The target is RNA polymerase subunit sigma-70 from Oscillospiraceae, or possibly one domain of it. The site is a largely helical surface that mixes hydrophobic, polar and acidic side chains.

Target sequence: MEPMTPDQIKKLLQKYYDIPQMIDEELATIRHCQEERGKFSLSSPILSGLPTGKGSTSDQTANAAMRDNTIYFDRQIESCQKRIASLQEQRDWCQVALSTLGRAERRILELAYMGPKDRRQREKWSGRRPTWKEIAADTEYCDAGWVSQKADSLLKDLSDLSPQEVFSWIS

Starting binder, an 82-residue minibinder: SLLEEIAAEMEANHAKNKAAYEAAKTAEELEAVYEEIKKTPAEQREQAKGLSLADRRALLDNIGLVVWLKMETKKKIKKLKQ

This is the structural model for those sequences.
């Protein structure tokens, strides 16, 4: 995994709390593909009792269409599995990255980029993203400009975190 | 359990290294702390290979603490050398 830029880290933080739901959606897609693949196989013309006599062009075309649909669902399942693995890696990296920060530093990034998944954040600002001035007040910093610069500095520090250090524990 | 044993060892090593970090007063002492922090993960990673993937993920907060102390030690070394 390549080192991330501060902008990429920001985008990753913005989706962090959504990752479990994103994984659940991929798993639901896999289950759907497995069901459709099974329905397609079971709904073949085997119930018509067609004789195995001389091959017909329409029989060959129907068999080719069934194989193509099976391949389609298998490819979709594989794609979903790859996306799940990628989402799990992103979640693991974020968990370590946030654990490298002090409480106030983590709070700044949570308030600035991570959205209203925290119940306290939802209640205090009615689900909206707080302004830099409000973040400064909540985190005991002097002003909005300093907090904004601190957030940028934190993203830069996280861009130096080696993904290899994280993933050597998992792979 | 193996997970609890590894977590306890990681926590003990972290406490030892954090105490050494706090006691260090020179850049040379901090460089020794930094090198000691770097040694610890390889042995613990080998032990962790006996865990399931889910159990290895349970160690991620402990890994974060180790990385945090490593980064803080390096920052303090740079500050003292300025």
């Amino acid at each position: 995994m390549e080192p991330m830029t501060p902008d990429q880290i920001k985008k990753l933080l913005q989706k962090y709390y959504d990752i479990p739901q994103m994984i659940d959606e991929e798993l639901a897609t896999i289950r759907h593909c497995q069901e459709e693949r099974g329905k397609f196989s079971l709904s073949s013309p085997i119930l018509s009792g067609l004789p195995t006599g001389k091959g017909s062009t329409s029989d060959q075309t129907a068999n080719a269409a069934m194989r193509d649909n099976t391949i389609y669902f298998d490819r979709q399942i594989e794609s979903c599995q790859k996306r799940i693995a990628s989402l799990q890696e992103q979640r693991d990296w974020c968990q370590v990255a946030l654990s490298t920060l002090g409480r106030a530093e983590r709070r700044i990034l949570e308030l600035a980029y991570m959205g209203p998944k925290d119940r306290r954040q939802r209640e205090k600002w009615s689900g909206r993203r707080p302004t830099w001035k409000e973040i400064a007040a909540d985190t005991e910093y002097c002003d909005a400009g300093w907090v904004s610069q601190k957030a940028d500095s934190l993203l830069k520090d996280l861009s130096d975190l080696s993904p290899q250090e994280v993933f050597s524990w998992i792979s | 359990s193996l997970l609890e044993e590894i977590a306890a060892e990681m926590e003990a090593n972290h406490a030892k290294n954090k105490a050494a970090y706090e006691a260090a007063k020179t850049a040379e002492e901090l460089e020794a702390v930094y090198e000691e922090i770097k040694k610890t993960p390889a042995e613990q990673r080998e032990q962790a290979k006996g865990l399931s993937l889910a159990d290895r993920r349970a160690l991620l907060d402990n890994i974060g603490l180790v990385v945090w102390l490593k980064m803080e030690t390096k920052k303090k070394i740079k500050k003292l050398k300025q």

All structures and changes in binding described here come from computation, not experiment. The starting binder, which has no reliable pose on the target, is the first working design. Substitutions are always in the binder, and residues numbered 88 or higher belong to the target.

## Variant 1

What does Ala23Lys/Leu53Lys/Asp61Lys/Lys75Ala do to the starting binder?

Computed binding goes down, and the substitutions are dropped. Neither sequence docks convincingly, so contacts cannot explain the difference.

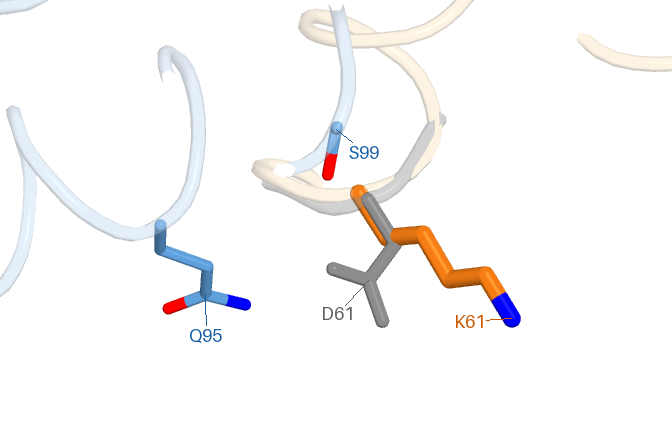
Asp61Lys near the target's Gln95 and Ser99, with the old side chain gray, the new one orange and target residues blue. Only one of the repeated predictions is pictured each time, with dashes for its possible hydrogen bonds; the description keeps to bonds found in a majority of the models.

## Variant 2

How does Pro41Glu, in helix 2, affect the design?

Computed binding rises sharply, and this becomes the working design. A credible pose appears, with Glu41 lying against the target's Trp169, despite the like charge of Glu165 nearby. Proline lacks the backbone NH used in helical hydrogen bonds, so replacing it may help helix 2 take a suitable shape.

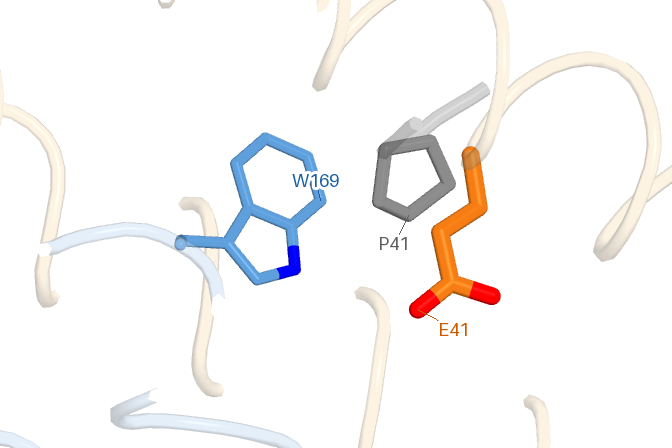
Pro41Glu beside the target's Trp169.

## Variant 3

What follows from Lys70His in helix 3?

It is expected to reduce affinity, so Lys70 stays. The lysine forms a salt bridge with the target's Glu165, which histidine only grazes. Being shorter and mostly uncharged, histidine is probably a poor partner for that acid. The binder's Ile63 and Val67 also lose Val166, though some packing is gained elsewhere.

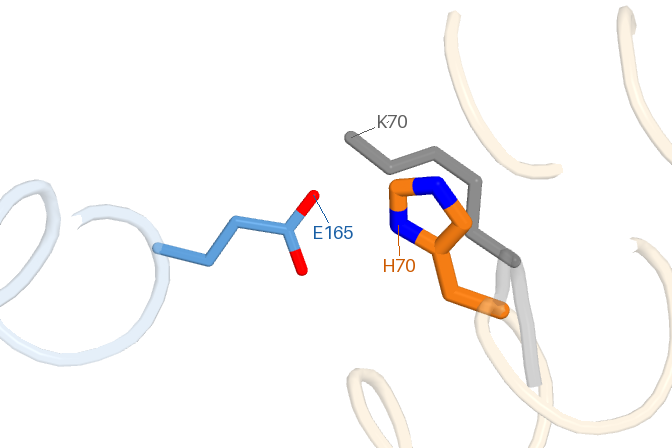
Lys70His beside the target's Glu165.

## Variant 4

How does Lys70Leu/Lys75Tyr compare with the working design?

It scores far below and is set aside. Lys70 and Lys75 pair with the target's Glu165 and Asp160, respectively. Neither replacement is charged, and the pose becomes uncertain, suggesting that this acidic patch needs positive partners.

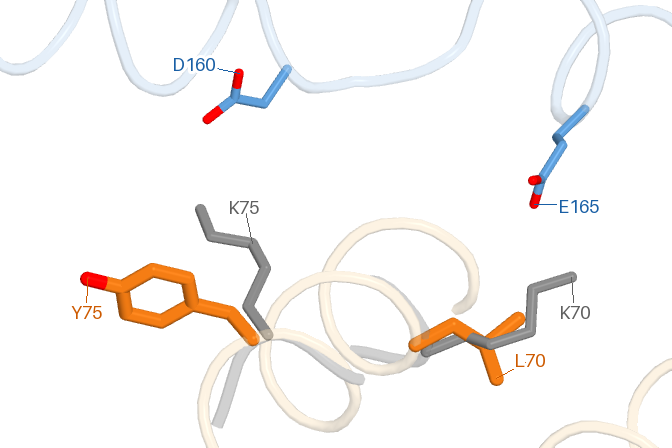
Lys70Leu/Lys75Tyr laid onto the earlier design's pose, with the target's Asp160 and Glu165.

## Variant 5

What happens with Arg56Ile/Arg57Ile/Asp61His, all in helix 3?

Computed binding falls steeply, and none is kept. Ile56 packs against the target's Ile170, but Ile57 loses the arginine's salt bridge to Asp92 and its contact with Ile170. Position 61 trades Gln95 and Ser99 for Thr100 and Leu101, hydrogen bonding to the Thr100 backbone. With the binder's Leu60, Ile63 and Met71 also losing contacts, the helix seems to have shifted.

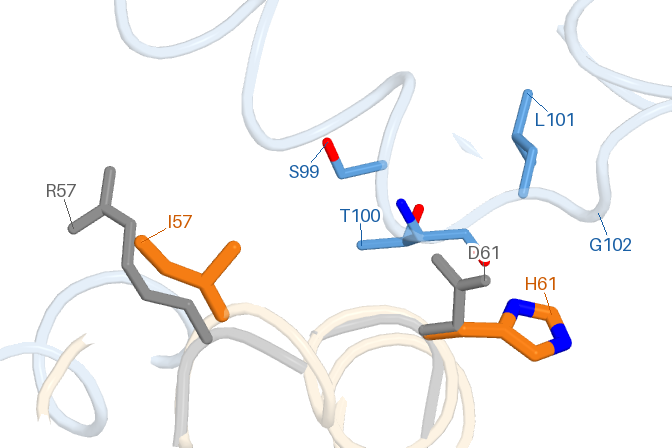
Arg57Ile/Asp61His with the old binder laid onto the new pose, near the target's Ser99, Thr100, Leu101 and Gly102.

## Variant 6

Where does Gln44Asn/Val67Met rank?

It scores above the working design and replaces it. Asn44 still touches the target's Trp169, and Met67 meets Leu161, Glu165 and Val166 just as valine does. The binder's Arg45, Arg57 and Leu60 gain packing and Glu41 moves clear of Glu165, while Asp61 and Ile63 lose some contact. Flexible methionine may fit this patch better, but its effect cannot be separated from that of Asn44.

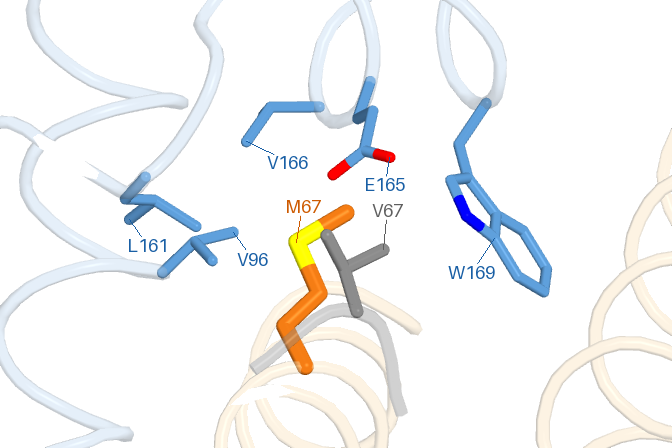
Val67Met among the target's Val96, Leu161, Glu165, Val166 and Trp169.

## Variant 7

What is the effect of Arg57Gln/Met67Pro?

The pair is expected to reduce affinity greatly and is discarded. No dependable pose remains. Glutamine cannot reproduce the salt bridge from Arg57 to the target's Asp92, while proline removes the long side chain against Leu161 and may distort helix 3.

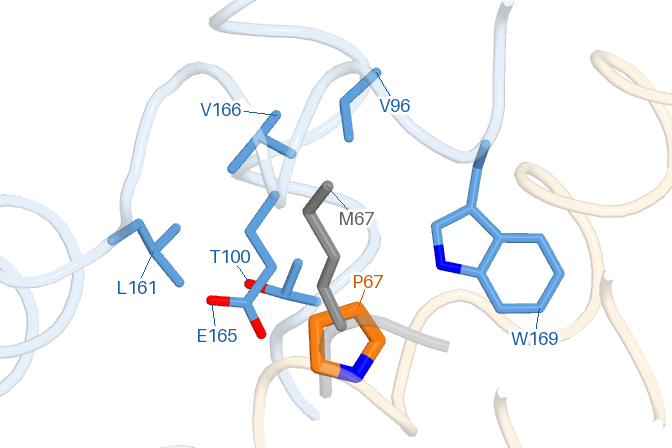
Met67Pro with the target's Val96, Thr100, Leu161, Glu165, Val166 and Trp169.

## Variant 8

What does Lys81Arg do near the binder's C-terminus?

Computed binding is essentially unchanged, and the working design stands. Both side chains are positive, and neither makes lasting contact with the target.

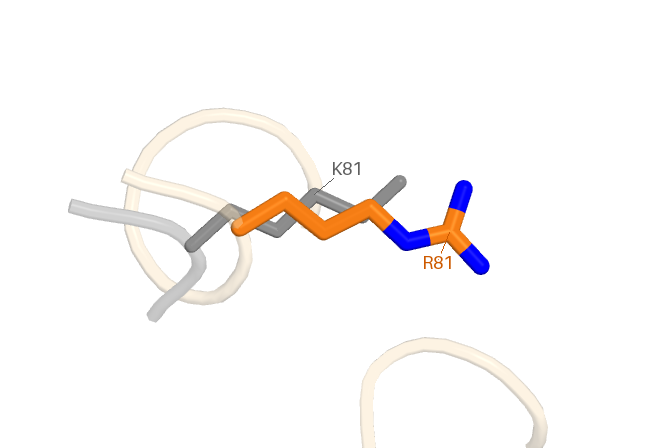
Lys81Arg, with no target residue close enough to draw.

## Variant 9

How does Glu9Gln/Glu35Ala/Glu41Lys/Met67Phe fare?

It scores well below the working design and goes no further. Positions 9 and 35 lie off the interface, Lys41 keeps the contact with the target's Trp169, and Phe67 adds Val96 to methionine's partners. The binder's Arg45 and Arg56 even gain hydrogen bonds, although Arg57 loses Ile170. These contacts do not account for so large a drop.

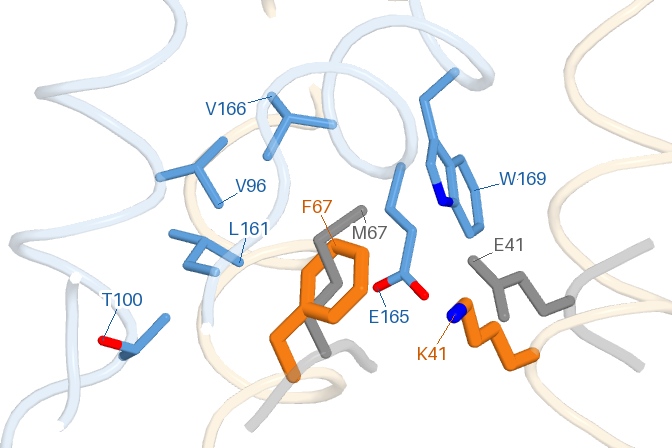
Glu41Lys/Met67Phe with the target's Val96, Thr100, Leu161, Glu165, Val166 and Trp169.

## Variant 10

What comes of Arg45Gln/Gly64Leu/Trp68Ile/Met71Leu?

Computed binding drops heavily, so the set is rejected. The variant has no clear pose. In the working design, Arg45 rests on the target's Ser168 and Trp169, Trp68 on Thr100, and Met71 on Leu161. Gly64 skims Val96, Ser99 and Thr100, where leucine may not fit, but any of the substitutions could contribute.

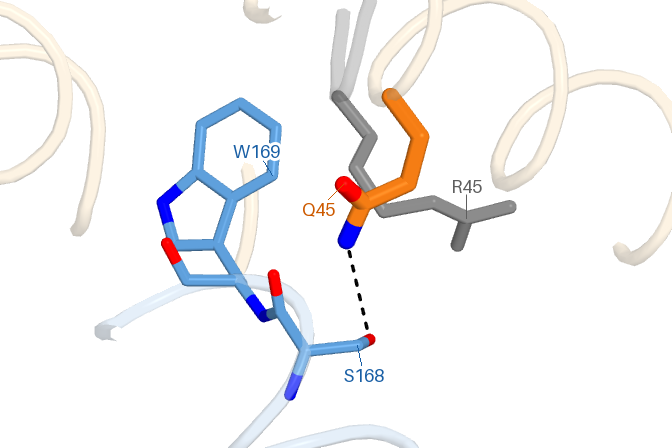
Arg45Gln beside the target's Ser168 and Trp169.

## Variant 11

What does Arg57Asn/Leu60Ser/Trp68Tyr/Lys70Asn mean for the interface?

A large loss of affinity is predicted, and the working design is retained. Docking becomes unreliable. The asparagines remove the charges that pair with the target's Asp92 and Glu165, and tyrosine offers Thr100 a smaller ring. Small, polar serine is unlikely to cover Val96 and Ile170 as Leu60 does.

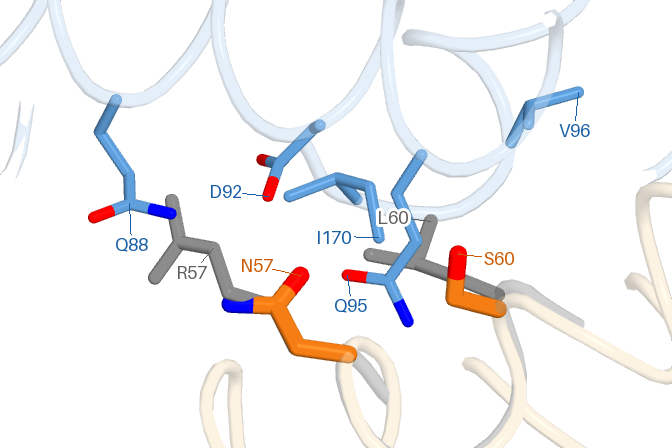
Arg57Asn/Leu60Ser laid onto the earlier design's pose, with the target's Gln88, Asp92, Gln95, Val96 and Ile170.

## Variant 12

How does the design respond to Arg45Lys/Leu53Glu/Asn62Leu?

Computed binding goes up, and all three are carried forward. Lys45 stays against the target's Trp169 and hydrogen bonds to Ser168, where arginine only packs. Glu53 keeps leucine's contact with Ile170, and position 62 remains off the interface. The binder's Arg56 gains hydrogen bonds to the backbone of Trp169 and Ile170, so a better hold on the target's C-terminal end may explain the gain.

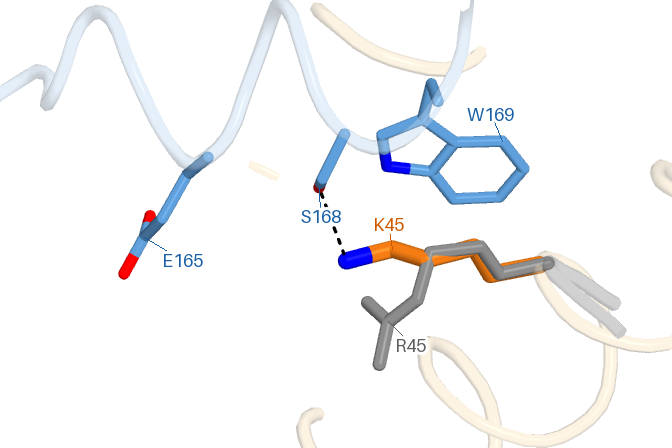
Arg45Lys with the target's Glu165, Ser168 and Trp169.

## Variant 13

What does Asp61Leu do on its own?

It scores below the working design, which keeps Asp61. The aspartate hydrogen bonds to the target's Gln95 and Ser99, whereas leucine merely brushes Ser99. These polar side chains appear to prefer a well-placed hydrogen-bond acceptor to a hydrophobic neighbor.

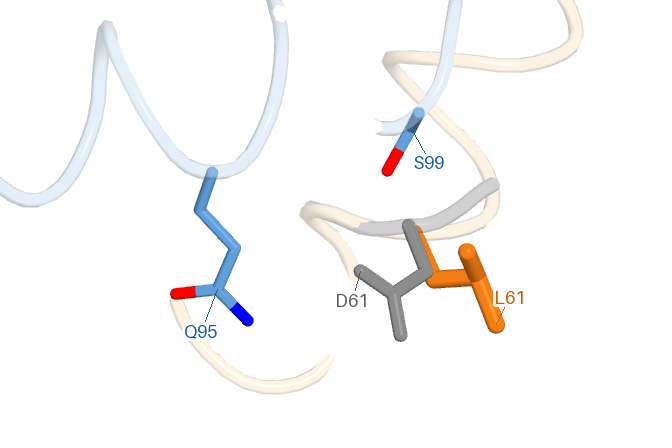
Asp61Leu beside the target's Gln95 and Ser99.

## Variant 14

What is the result of Asn44Ala/Ala48Pro/Glu53Arg/Lys70Met?

Computed binding goes down a long way, and nothing is adopted. Ala44 still meets the target's Trp169, but Pro48 hardly does and may bend helix 2. Arg53 leaves Ile170, and Met70 loses the salt bridge to Glu165. The binder's Lys45 takes over that bridge, apparently without making up for these losses or for the weaker contacts of Arg56 and Arg57.

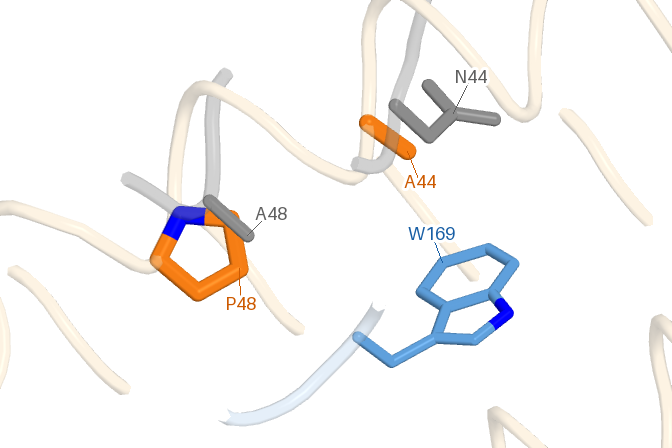
Asn44Ala/Ala48Pro beside the target's Trp169.

## Variant 15

How does Asn44Tyr/Ile63Phe turn out?

It is expected to cut affinity severely and is not retained. Asn44 and Ile63 both touch the target's Trp169, and Ile63 also meets Val96. With aromatic rings at both positions, no trustworthy pose emerges, perhaps because the space around the tryptophan is too tight.

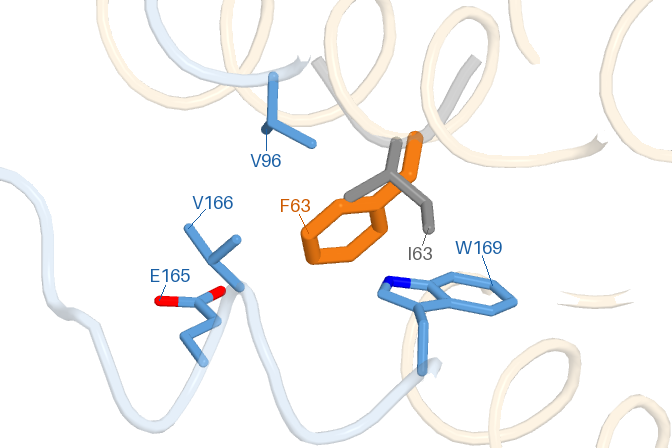
Ile63Phe among the target's Val96, Glu165, Val166 and Trp169.

## Variant 16

What changes with Tyr21Leu/Arg56Lys/Ala58Lys/Lys81Arg?

The set is expected to enhance affinity and joins the working design. Positions 21, 58 and 81 make no sustained target contact. Lys56 keeps the packing and backbone hydrogen bond to the target's Ile170, but loses the bond to Trp169. The binder's Glu41 now hydrogen bonds to Trp169, while Glu53 loses Ile170 and Met67 loses Val166. This mixed exchange leaves the source of the gain unclear.

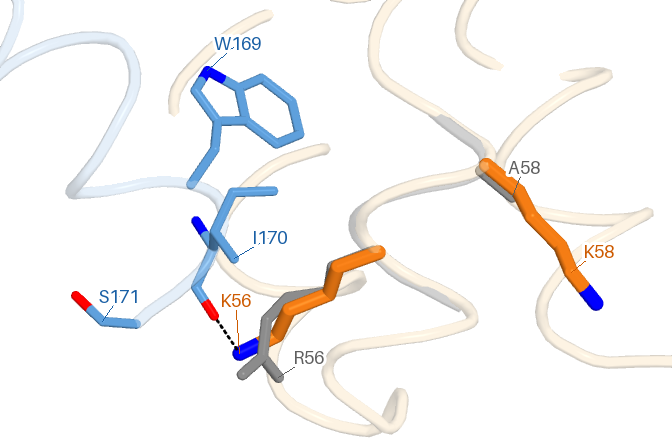
Arg56Lys/Ala58Lys with the target's Trp169, Ile170 and Ser171.

## Variant 17

Where does Leu60Ala/Asp61Lys/Met67Lys leave the design?

The variant scores far lower and is abandoned. Its pose cannot be resolved with confidence. Alanine shortens the side chain covering the target's Val96 and Ile170, and Lys61 cannot accept hydrogen bonds from Gln95 and Ser99. Lys67 would bring a charge to hydrophobic Val96 and Leu161, probably at a cost.

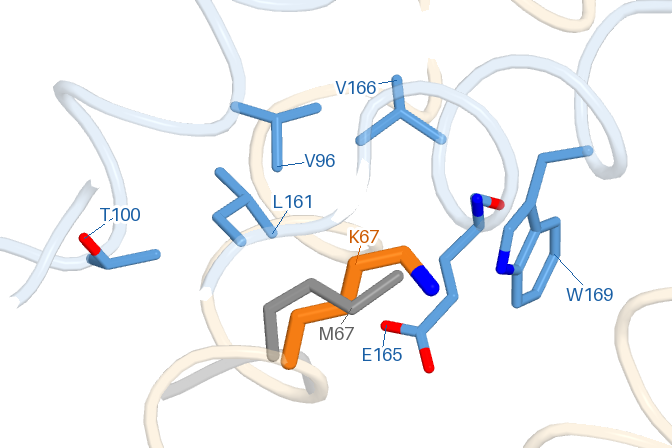
Met67Lys laid onto the earlier design's pose, with the target's Val96, Thr100, Leu161, Glu165, Val166 and Trp169.

## Variant 18

What does Lys56Arg/Arg57Asp/Leu60Ile bring?

Computed binding declines sharply, so the working design holds. Arg56 hydrogen bonds to the target's Ser171 instead of Ile170. Asp57 loses all steady contact, plausibly repelled by Asp92. Ile60 keeps Gln95 and Val96 and bonds to Ser99 through its backbone, but gives up Asp92 and Ile170. The binder's Asp61 also loses its hydrogen bonds.

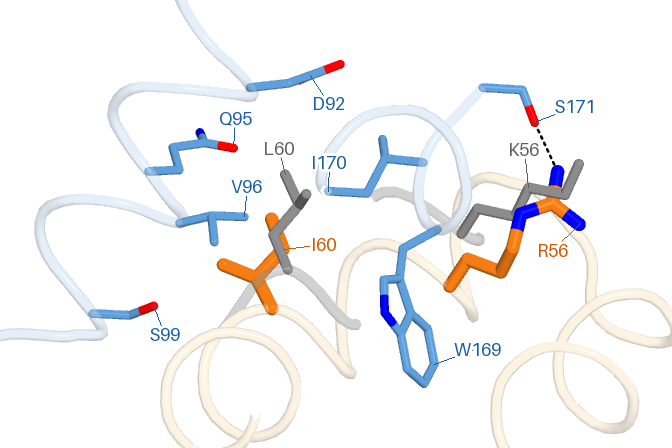
Lys56Arg/Leu60Ile with the target's Asp92, Gln95, Val96, Ser99, Trp169, Ile170 and Ser171.

## The final design

Variant 16 is the best overall, scoring far above the start with a confidently predicted interface. It carries Tyr21Leu/Pro41Glu/Gln44Asn/Arg45Lys/Leu53Glu/Arg56Lys/Ala58Lys/Asn62Leu/Val67Met/Lys81Arg.

Final sequence: SLLEEIAAEMEANHAKNKAALEAAKTAEELEAVYEEIKKTEAENKEQAKGLSEADKRKLLDLIGLVMWLKMETKKKIKKLRQ

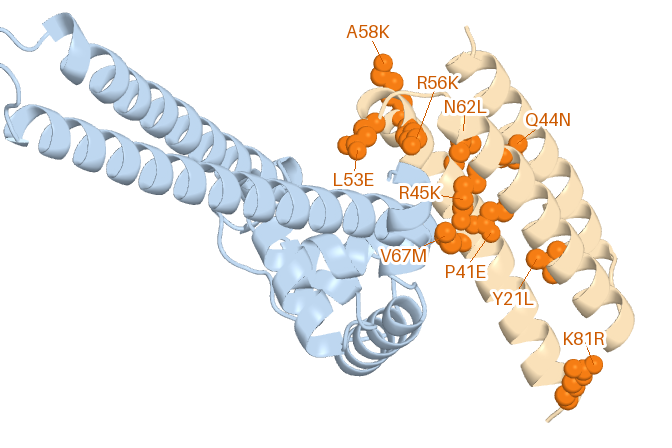
The final complex, with the target pale blue, the binder pale orange and side chains that differ from the start as orange spheres.

The predictions favor a binder that surrounds the target's Trp169, here with Met10, Glu41, Asn44, Lys45, Ala48 and Ile63. They also favor flexible hydrophobic packing from Leu60 against Val96 and Ile170 and from Met67 against Val96 and Leu161, with Trp68 resting on Thr100.

Around this core, they favor long, positive side chains facing the target's acids: Arg57 at Asp92, Lys70 at Glu165, and Lys75 at Asp157 in the final pose. Hydrogen bonds complete the interface, from the binder's Asp61 to Gln95 and Ser99, Glu41 to Trp169, Lys45 to Ser168, and Lys56 to the Ile170 backbone.

Single substitutions argue against proline at binder position 41, histidine at 70 and leucine at 61. Grouped substitutions suggest, less firmly, avoiding proline elsewhere in the contacting helices, loss of the charge at 57, small residues at 60, and added bulk at 44, 63 or 64.